Nanobody substitutions against a Paenibacillus DUF3343 protein

The site on this DUF3343 domain-containing protein from Paenibacillus posed a problem of mixed chemistry. Nonpolar side chains on its strands lay among charged and polar groups, so a binder had to cover an oily surface while accommodating neighbors that normally interact with water. All structures and binding effects described here were computed, and none were measured.

Target sequence: MEEGEDMESGHANEELVMAFDSTQQALRAEMLMEYVGLDIDTCPTPKEITAGCALSIQFHSDNLEQVKSLVVTEHIEIKGIFCKQGAEYIIISIT

Starting nanobody sequence: DVQLVESGGGLVQPGGSLRLSCAASESLSNFKLMAWYRQGPGEQRELVAVILSSGVTTYADSVKGRFTISRDNAKNMVYLLMSNLRPEDTAVYYCNRNNAEPWGQGTQVTVSS

Numbering runs sequentially along each chain and follows no antibody scheme. At the start, binder Leu33 rested on target Cys83 and Ile90, while binder Leu47, Val50 and Thr58 gathered around target Ile92. Each substitution was made in the current lead, within one of the nanobody's binding loops (CDRs).

Trial 1, Asn98Asp in CDR3, ranked lower than the starting design. Asparagine had hydrogen-bonded to target Glu88 and lain against Ile90, whereas aspartate kept only the Ile90 contact. Placing one carboxylate near another probably turned a polar pairing into repulsion.

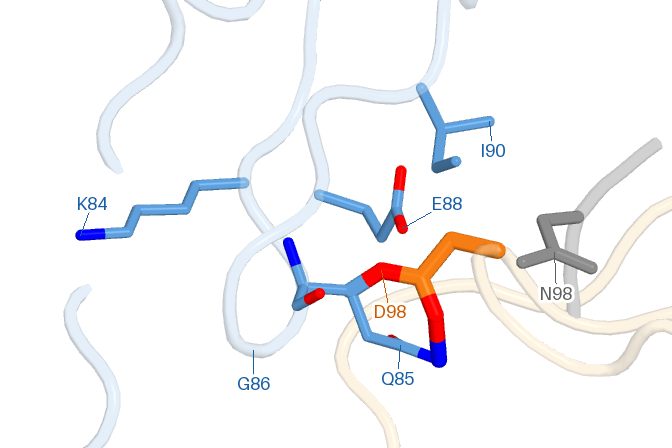
Asn98Asp, with the old side chain in gray, the new one in orange, and target residues including Glu88 and Ile90 in blue. Each close-up shows one of several predicted models, with close polar atoms joined by dashes; the text goes by what most predictions agree on, which may be fewer bonds.

In trial 2, Leu52Trp in CDR2 was strongly disfavored by the calculation. Leucine had only grazed target Asn13, Leu16, Ser61 and Cys83, and the variant could not be placed reliably on the target. The large indole ring may have lacked room.

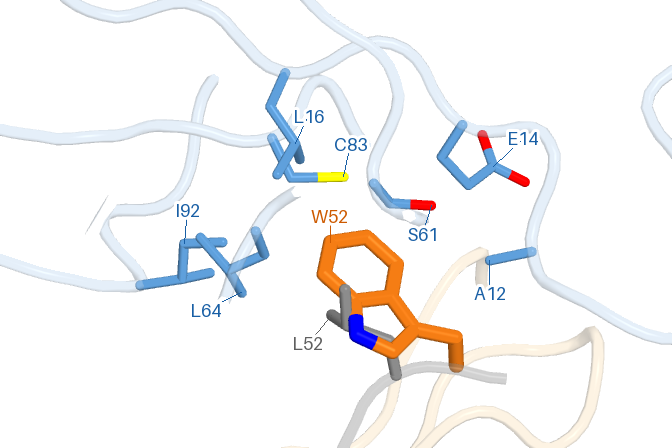
Leu52Trp amid target Leu16, Ser61, Cys83 and Ile92.

Trial 3, Asn98Gly, ranked higher and became the current lead. Glycine gave up the hydrogen bond to target Glu88 and scarcely reached Ile90, so the contacts did not explain the gain. Its backbone freedom may have let CDR3 settle with less strain.

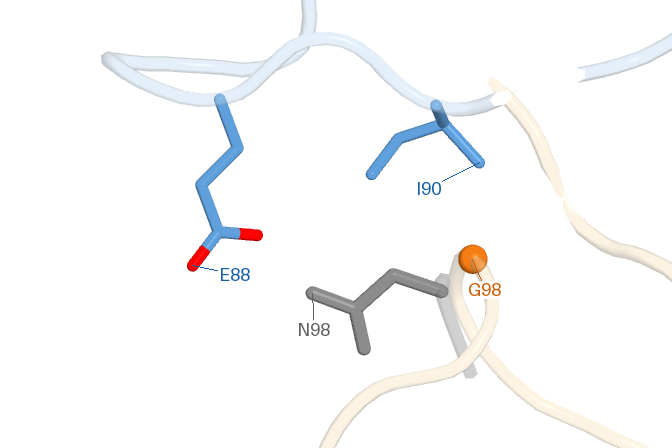
Asn98Gly beside target Glu88 and Ile90.

Thr58Gln, in CDR2, ranked lower than the new lead in trial 4. Threonine had nestled against target Leu64 and Ile92 while hydrogen-bonding to Lys68. Glutamine kept that bond but packed along Lys68 instead. New contacts from binder Leu47 and Ala60 to target Ile94 apparently did not compensate.

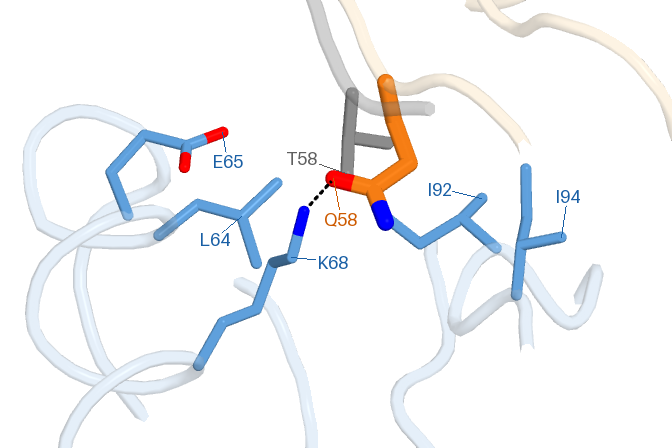
Thr58Gln with target Leu64, Lys68, Ile92 and Ile94.

The calculation also disfavored Thr58Asp in trial 5. Aspartate formed a salt bridge with target Lys68 and still touched Leu64, but lost Ile92. Stripping water from a charge beside nonpolar residues may have cost more than the ion pair returned.

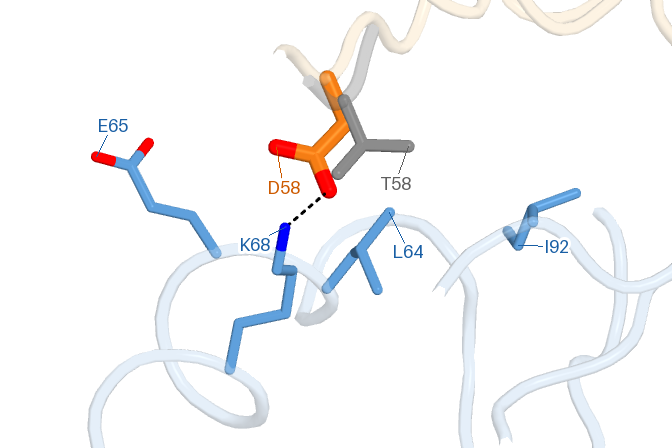
Thr58Asp near target Leu64, Glu65, Lys68 and Ile92.

Trial 6, Thr58Val, ranked lower as well. Valine, which has a methyl in place of threonine's hydroxyl, retained contact with target Ile92 but lost both Leu64 and the hydrogen bond to Lys68. This suggested that threonine's shape was not enough without its polar group.

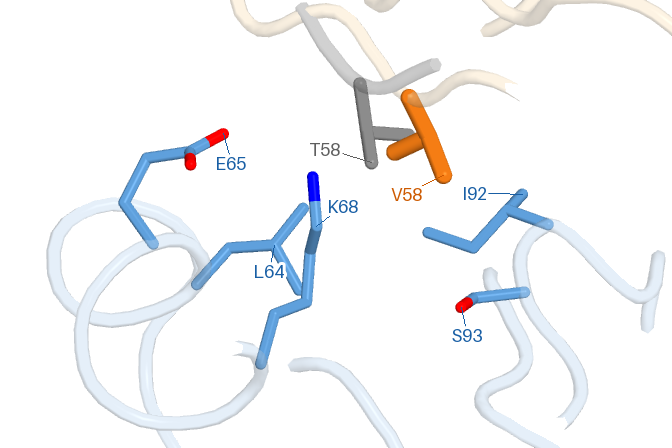
Thr58Val alongside target Leu64, Lys68 and Ile92.

In trial 7, Ser54Trp in CDR2 was favored and carried forward. Serine had hydrogen-bonded to target Glu14. Tryptophan lay against Glu14 and Ser61 and hydrogen-bonded to the latter, plausibly helping because indole combines a broad face with a donor nitrogen. Binder Lys32 also gained a bond to the backbone of target Lys84, and binder Val56 met target Ser61.

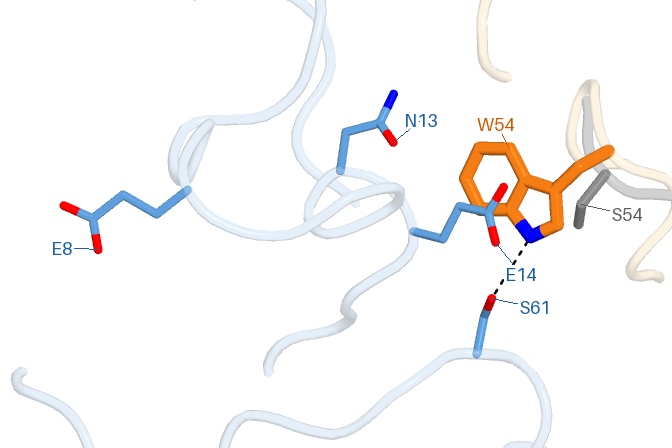
Ser54Trp with target Asn13, Glu14 and Ser61.

Trial 8, Lys32Arg in CDR1, ranked higher and gave a new current lead. Both residues hydrogen-bonded to the target backbone at Asn13 and Lys84 and made a backbone hydrogen bond with Gln85, but packing shifted from target Cys83 to Asn13. Binder Thr58 gained a bond to target Glu65, while binder Leu33 lost its backbone bond with Gln85. Arginine's broad guanidinium group may have bridged the backbone carbonyls with better geometry.

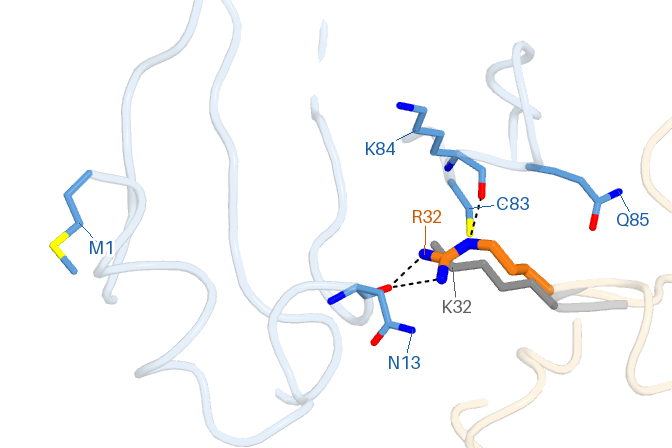
Lys32Arg among target Asn13, Cys83, Lys84 and Gln85.

The reversion Trp54Ser ranked far lower in trial 9. The packing on target Glu14 and Ser61 and the hydrogen bond to Ser61 gave way to a faint touch on Ser61, and binder Thr58 lost target Glu65. Binder Leu33 and Val56 regained target Gln85 and Leu64, respectively, which seemed a poor exchange for the ring.

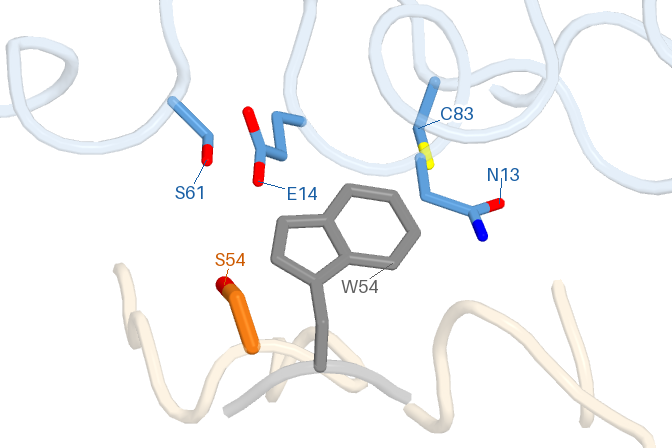
Trp54Ser near target Asn13, Glu14, Ser61 and Cys83.

In trial 10, the calculation favored Leu33Val in CDR1, and it joined the current lead. Valine kept leucine's contacts with target Cys83 and Ile90 and added Ile92. Binder Arg32 now also pressed on Cys83, and binder Leu52 on Ile92. The shorter side chain may have let the loops sit closer to the nonpolar strands.

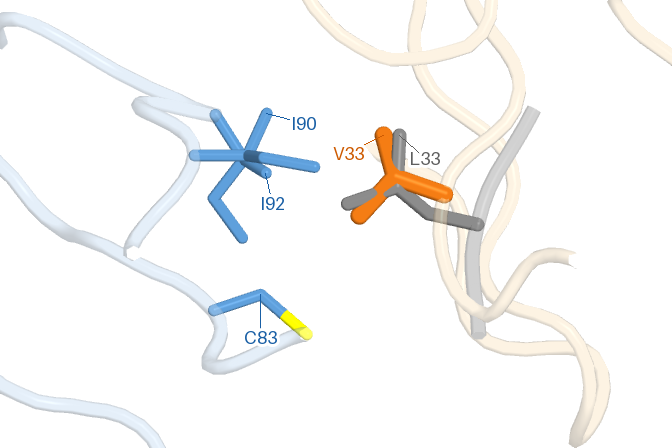
Leu33Val facing target Cys83, Ile90 and Ile92.

Trial 11, Arg32Leu, ranked far lower. Arginine had been hydrogen-bonding to target Asn13 and the backbones of Asn13 and Lys84, which a leucine side chain cannot do. That loss was a likely cause, although the variant gave no dependable structure of the complex to inspect.

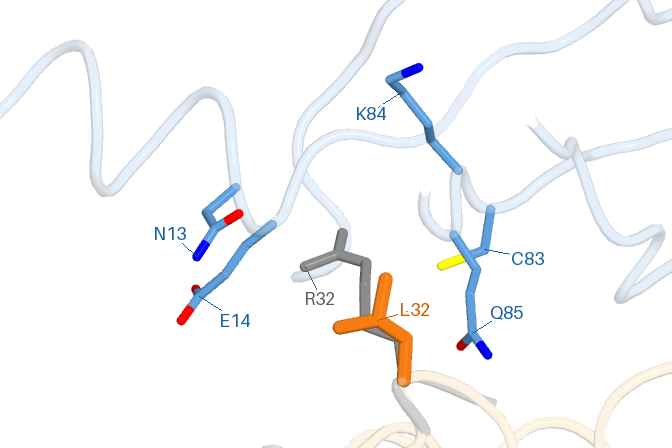
Arg32Leu laid onto the earlier design's pose, with target Asn13, Cys83, Lys84 and Gln85.

Arg32Gln was disfavored in trial 12. Of arginine's contacts, only the backbone hydrogen bond with target Gln85 survived. Polarity alone seemed insufficient, probably because glutamine is shorter and uncharged.

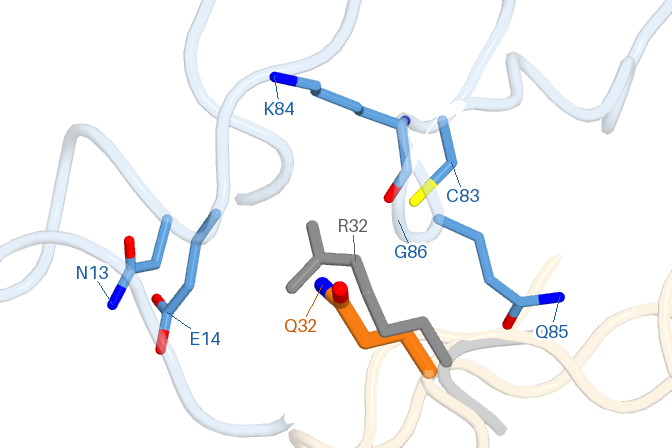
Arg32Gln beside target Asn13, Cys83, Lys84 and Gln85.

Trial 13, Leu52Ile, ranked far below the current lead. Leucine by now rested on target Cys83 and Ile92, but isoleucine held only Cys83, and binder Arg32 moved its packing from Cys83 to target Gln85. Together with the tryptophan result, this suggested a space sensitive to both bulk and branching.

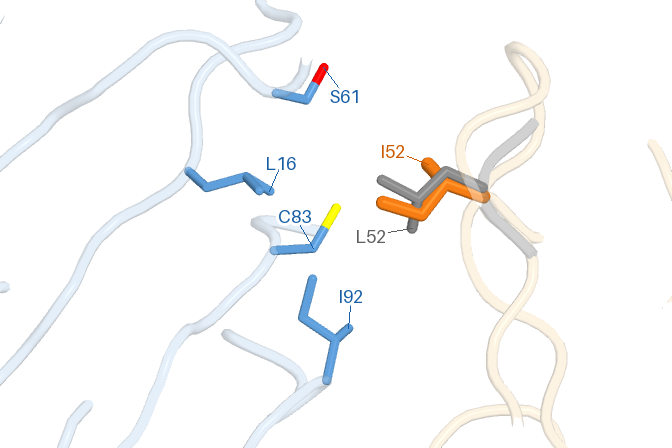
Leu52Ile amid target Leu16, Ser61, Cys83 and Ile92.

Trial 14 repeated Trp54Ser, now with binder Val33 present, and it was again strongly disfavored. Serine merely brushed target Glu14 and Ser61. Binder Leu52 lost target Cys83 and binder Thr58 lost target Glu65, although binder Val56 gained target Leu64. The tryptophan appeared to support neighboring CDR2 contacts as well as its own.

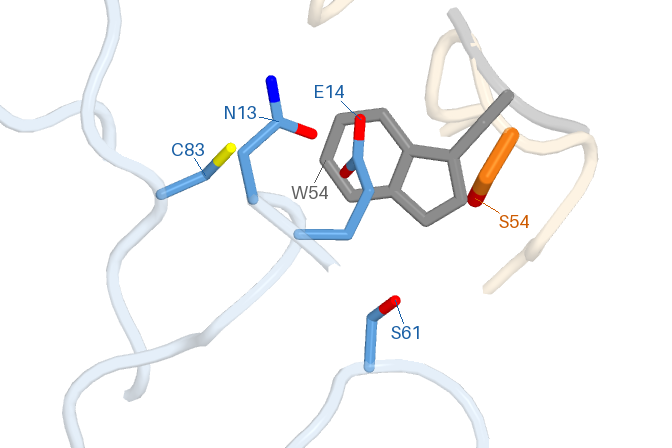
Trp54Ser with target Asn13, Glu14, Ser61 and Cys83.

Phe31Tyr in CDR1 left the ranking about the same in trial 15 and was not kept. Either ring only skimmed target Gln85, so the added hydroxyl seemingly had little to engage. Binder Arg32 gained packing against Gln85 without evident benefit.

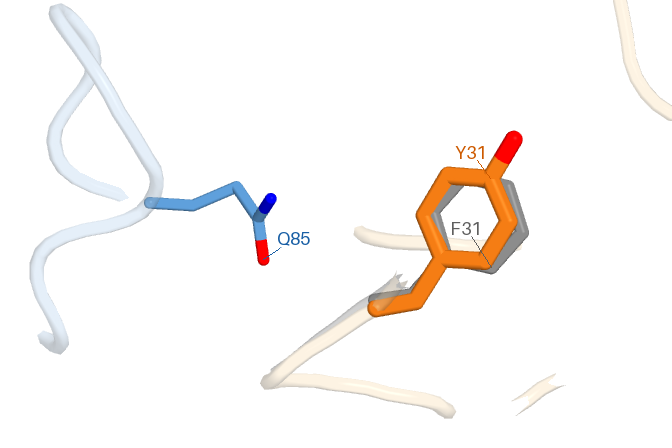
Phe31Tyr next to target Gln85.

Trial 16 revisited Thr58Gln, which ranked far lower in this background. Glutamine kept target Leu64 and the hydrogen bond to Lys68, adding packing on Lys68 and a bond to the Ile92 backbone, but lost the bond to Glu65. Binder Leu47 and Ala60 again reached target Ile94, while binder Leu52 left target Cys83. The longer side chain may have shifted the binder, gaining contacts in one place at the expense of fit in another.

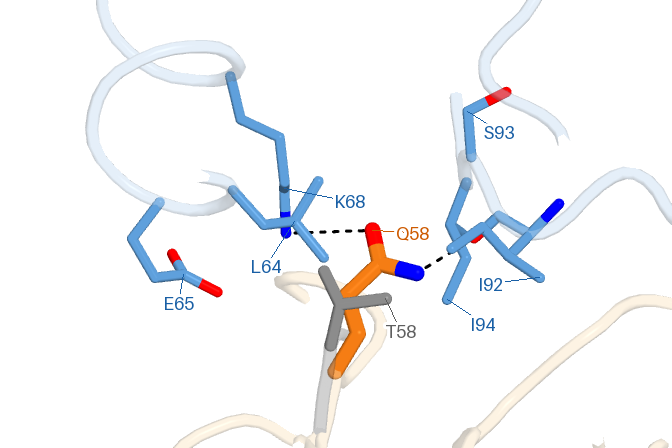
Thr58Gln among target Leu64, Glu65, Lys68, Ile92 and Ile94.

In trial 17, the calculation strongly disfavored Gly98Pro. Proline packed against target Ile90, which glycine had hardly touched, and binder Arg32 gained packing on target Gln85, but binder Leu52 lost target Cys83. Because proline's ring restricts the backbone, the result fitted the idea that flexibility mattered more here than contact.

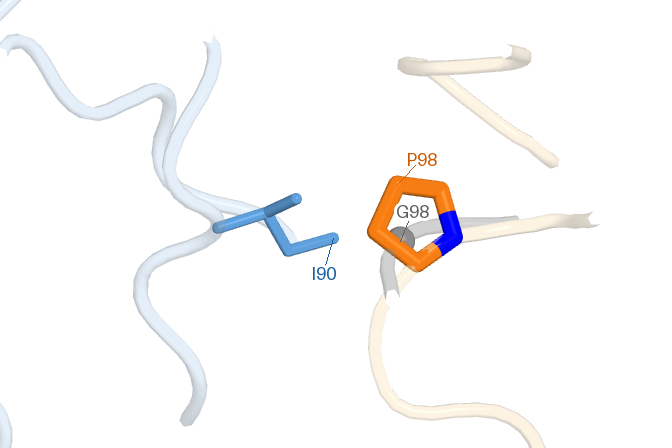
Gly98Pro beside target Ile90.

Trial 18, Tyr59Phe in CDR2, ranked about level with the current lead and was not adopted. The backbone hydrogen bond to target Lys68 persisted, as expected for an interaction that did not use the ring's hydroxyl. A new contact between binder Trp54 and target Cys83 made no clear difference.

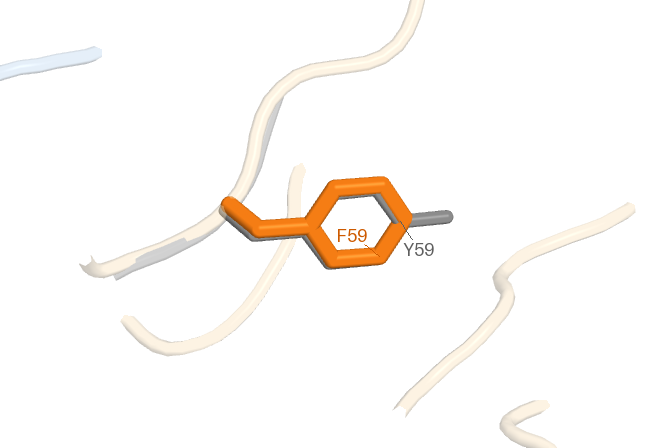
Tyr59Phe, with no target residue close enough to be drawn.

The best design overall was the lead from trial 10, Lys32Arg + Leu33Val + Ser54Trp + Asn98Gly. It ranked far higher than the starting nanobody, and its interface was predicted with confidence.

Final sequence: DVQLVESGGGLVQPGGSLRLSCAASESLSNFRVMAWYRQGPGEQRELVAVILSWGVTTYADSVKGRFTISRDNAKNMVYLLMSNLRPEDTAVYYCNRGNAEPWGQGTQVTVSS

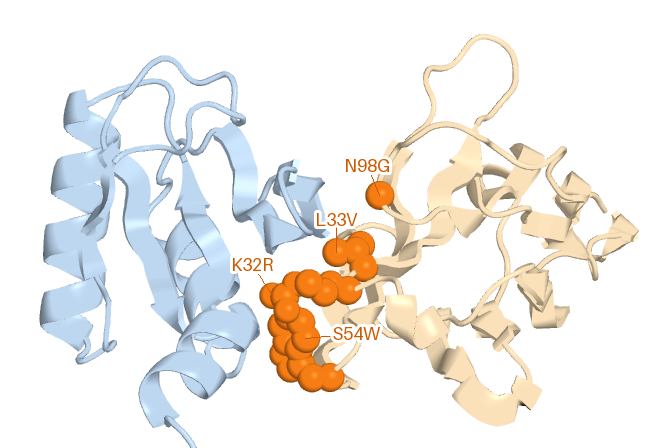
The whole final complex, with the target in pale blue, the binder in pale orange, and side chains that differ from the start as orange spheres.

For this target, the predictions favored a closely fitted nonpolar center flanked by hydrogen bonds. Binder Val33 and Leu52 covered the strand patch of target Cys83, Ile90 and Ile92, joined by binder Leu47 and Val50, which were never varied. Around that center, the calculation preferred a long, positively charged donor at binder position 32, with arginine reaching the backbone of target Asn13 and Lys84. It favored a broad tryptophan ring at 54, against target Glu14 and Ser61, and a compact hydroxyl-bearing threonine at 58, against the target helix carrying Leu64, Glu65 and Lys68. Glycine did best at 98, while a ring hydroxyl at 31 or 59 mattered little.

The predictions argued against shorter, neutral side chains at binder position 32, extra bulk or altered branching at 52, and shrinking 54 to serine. They also disfavored a longer, charged or purely nonpolar residue at 58, and an acid or a rigid proline at 98.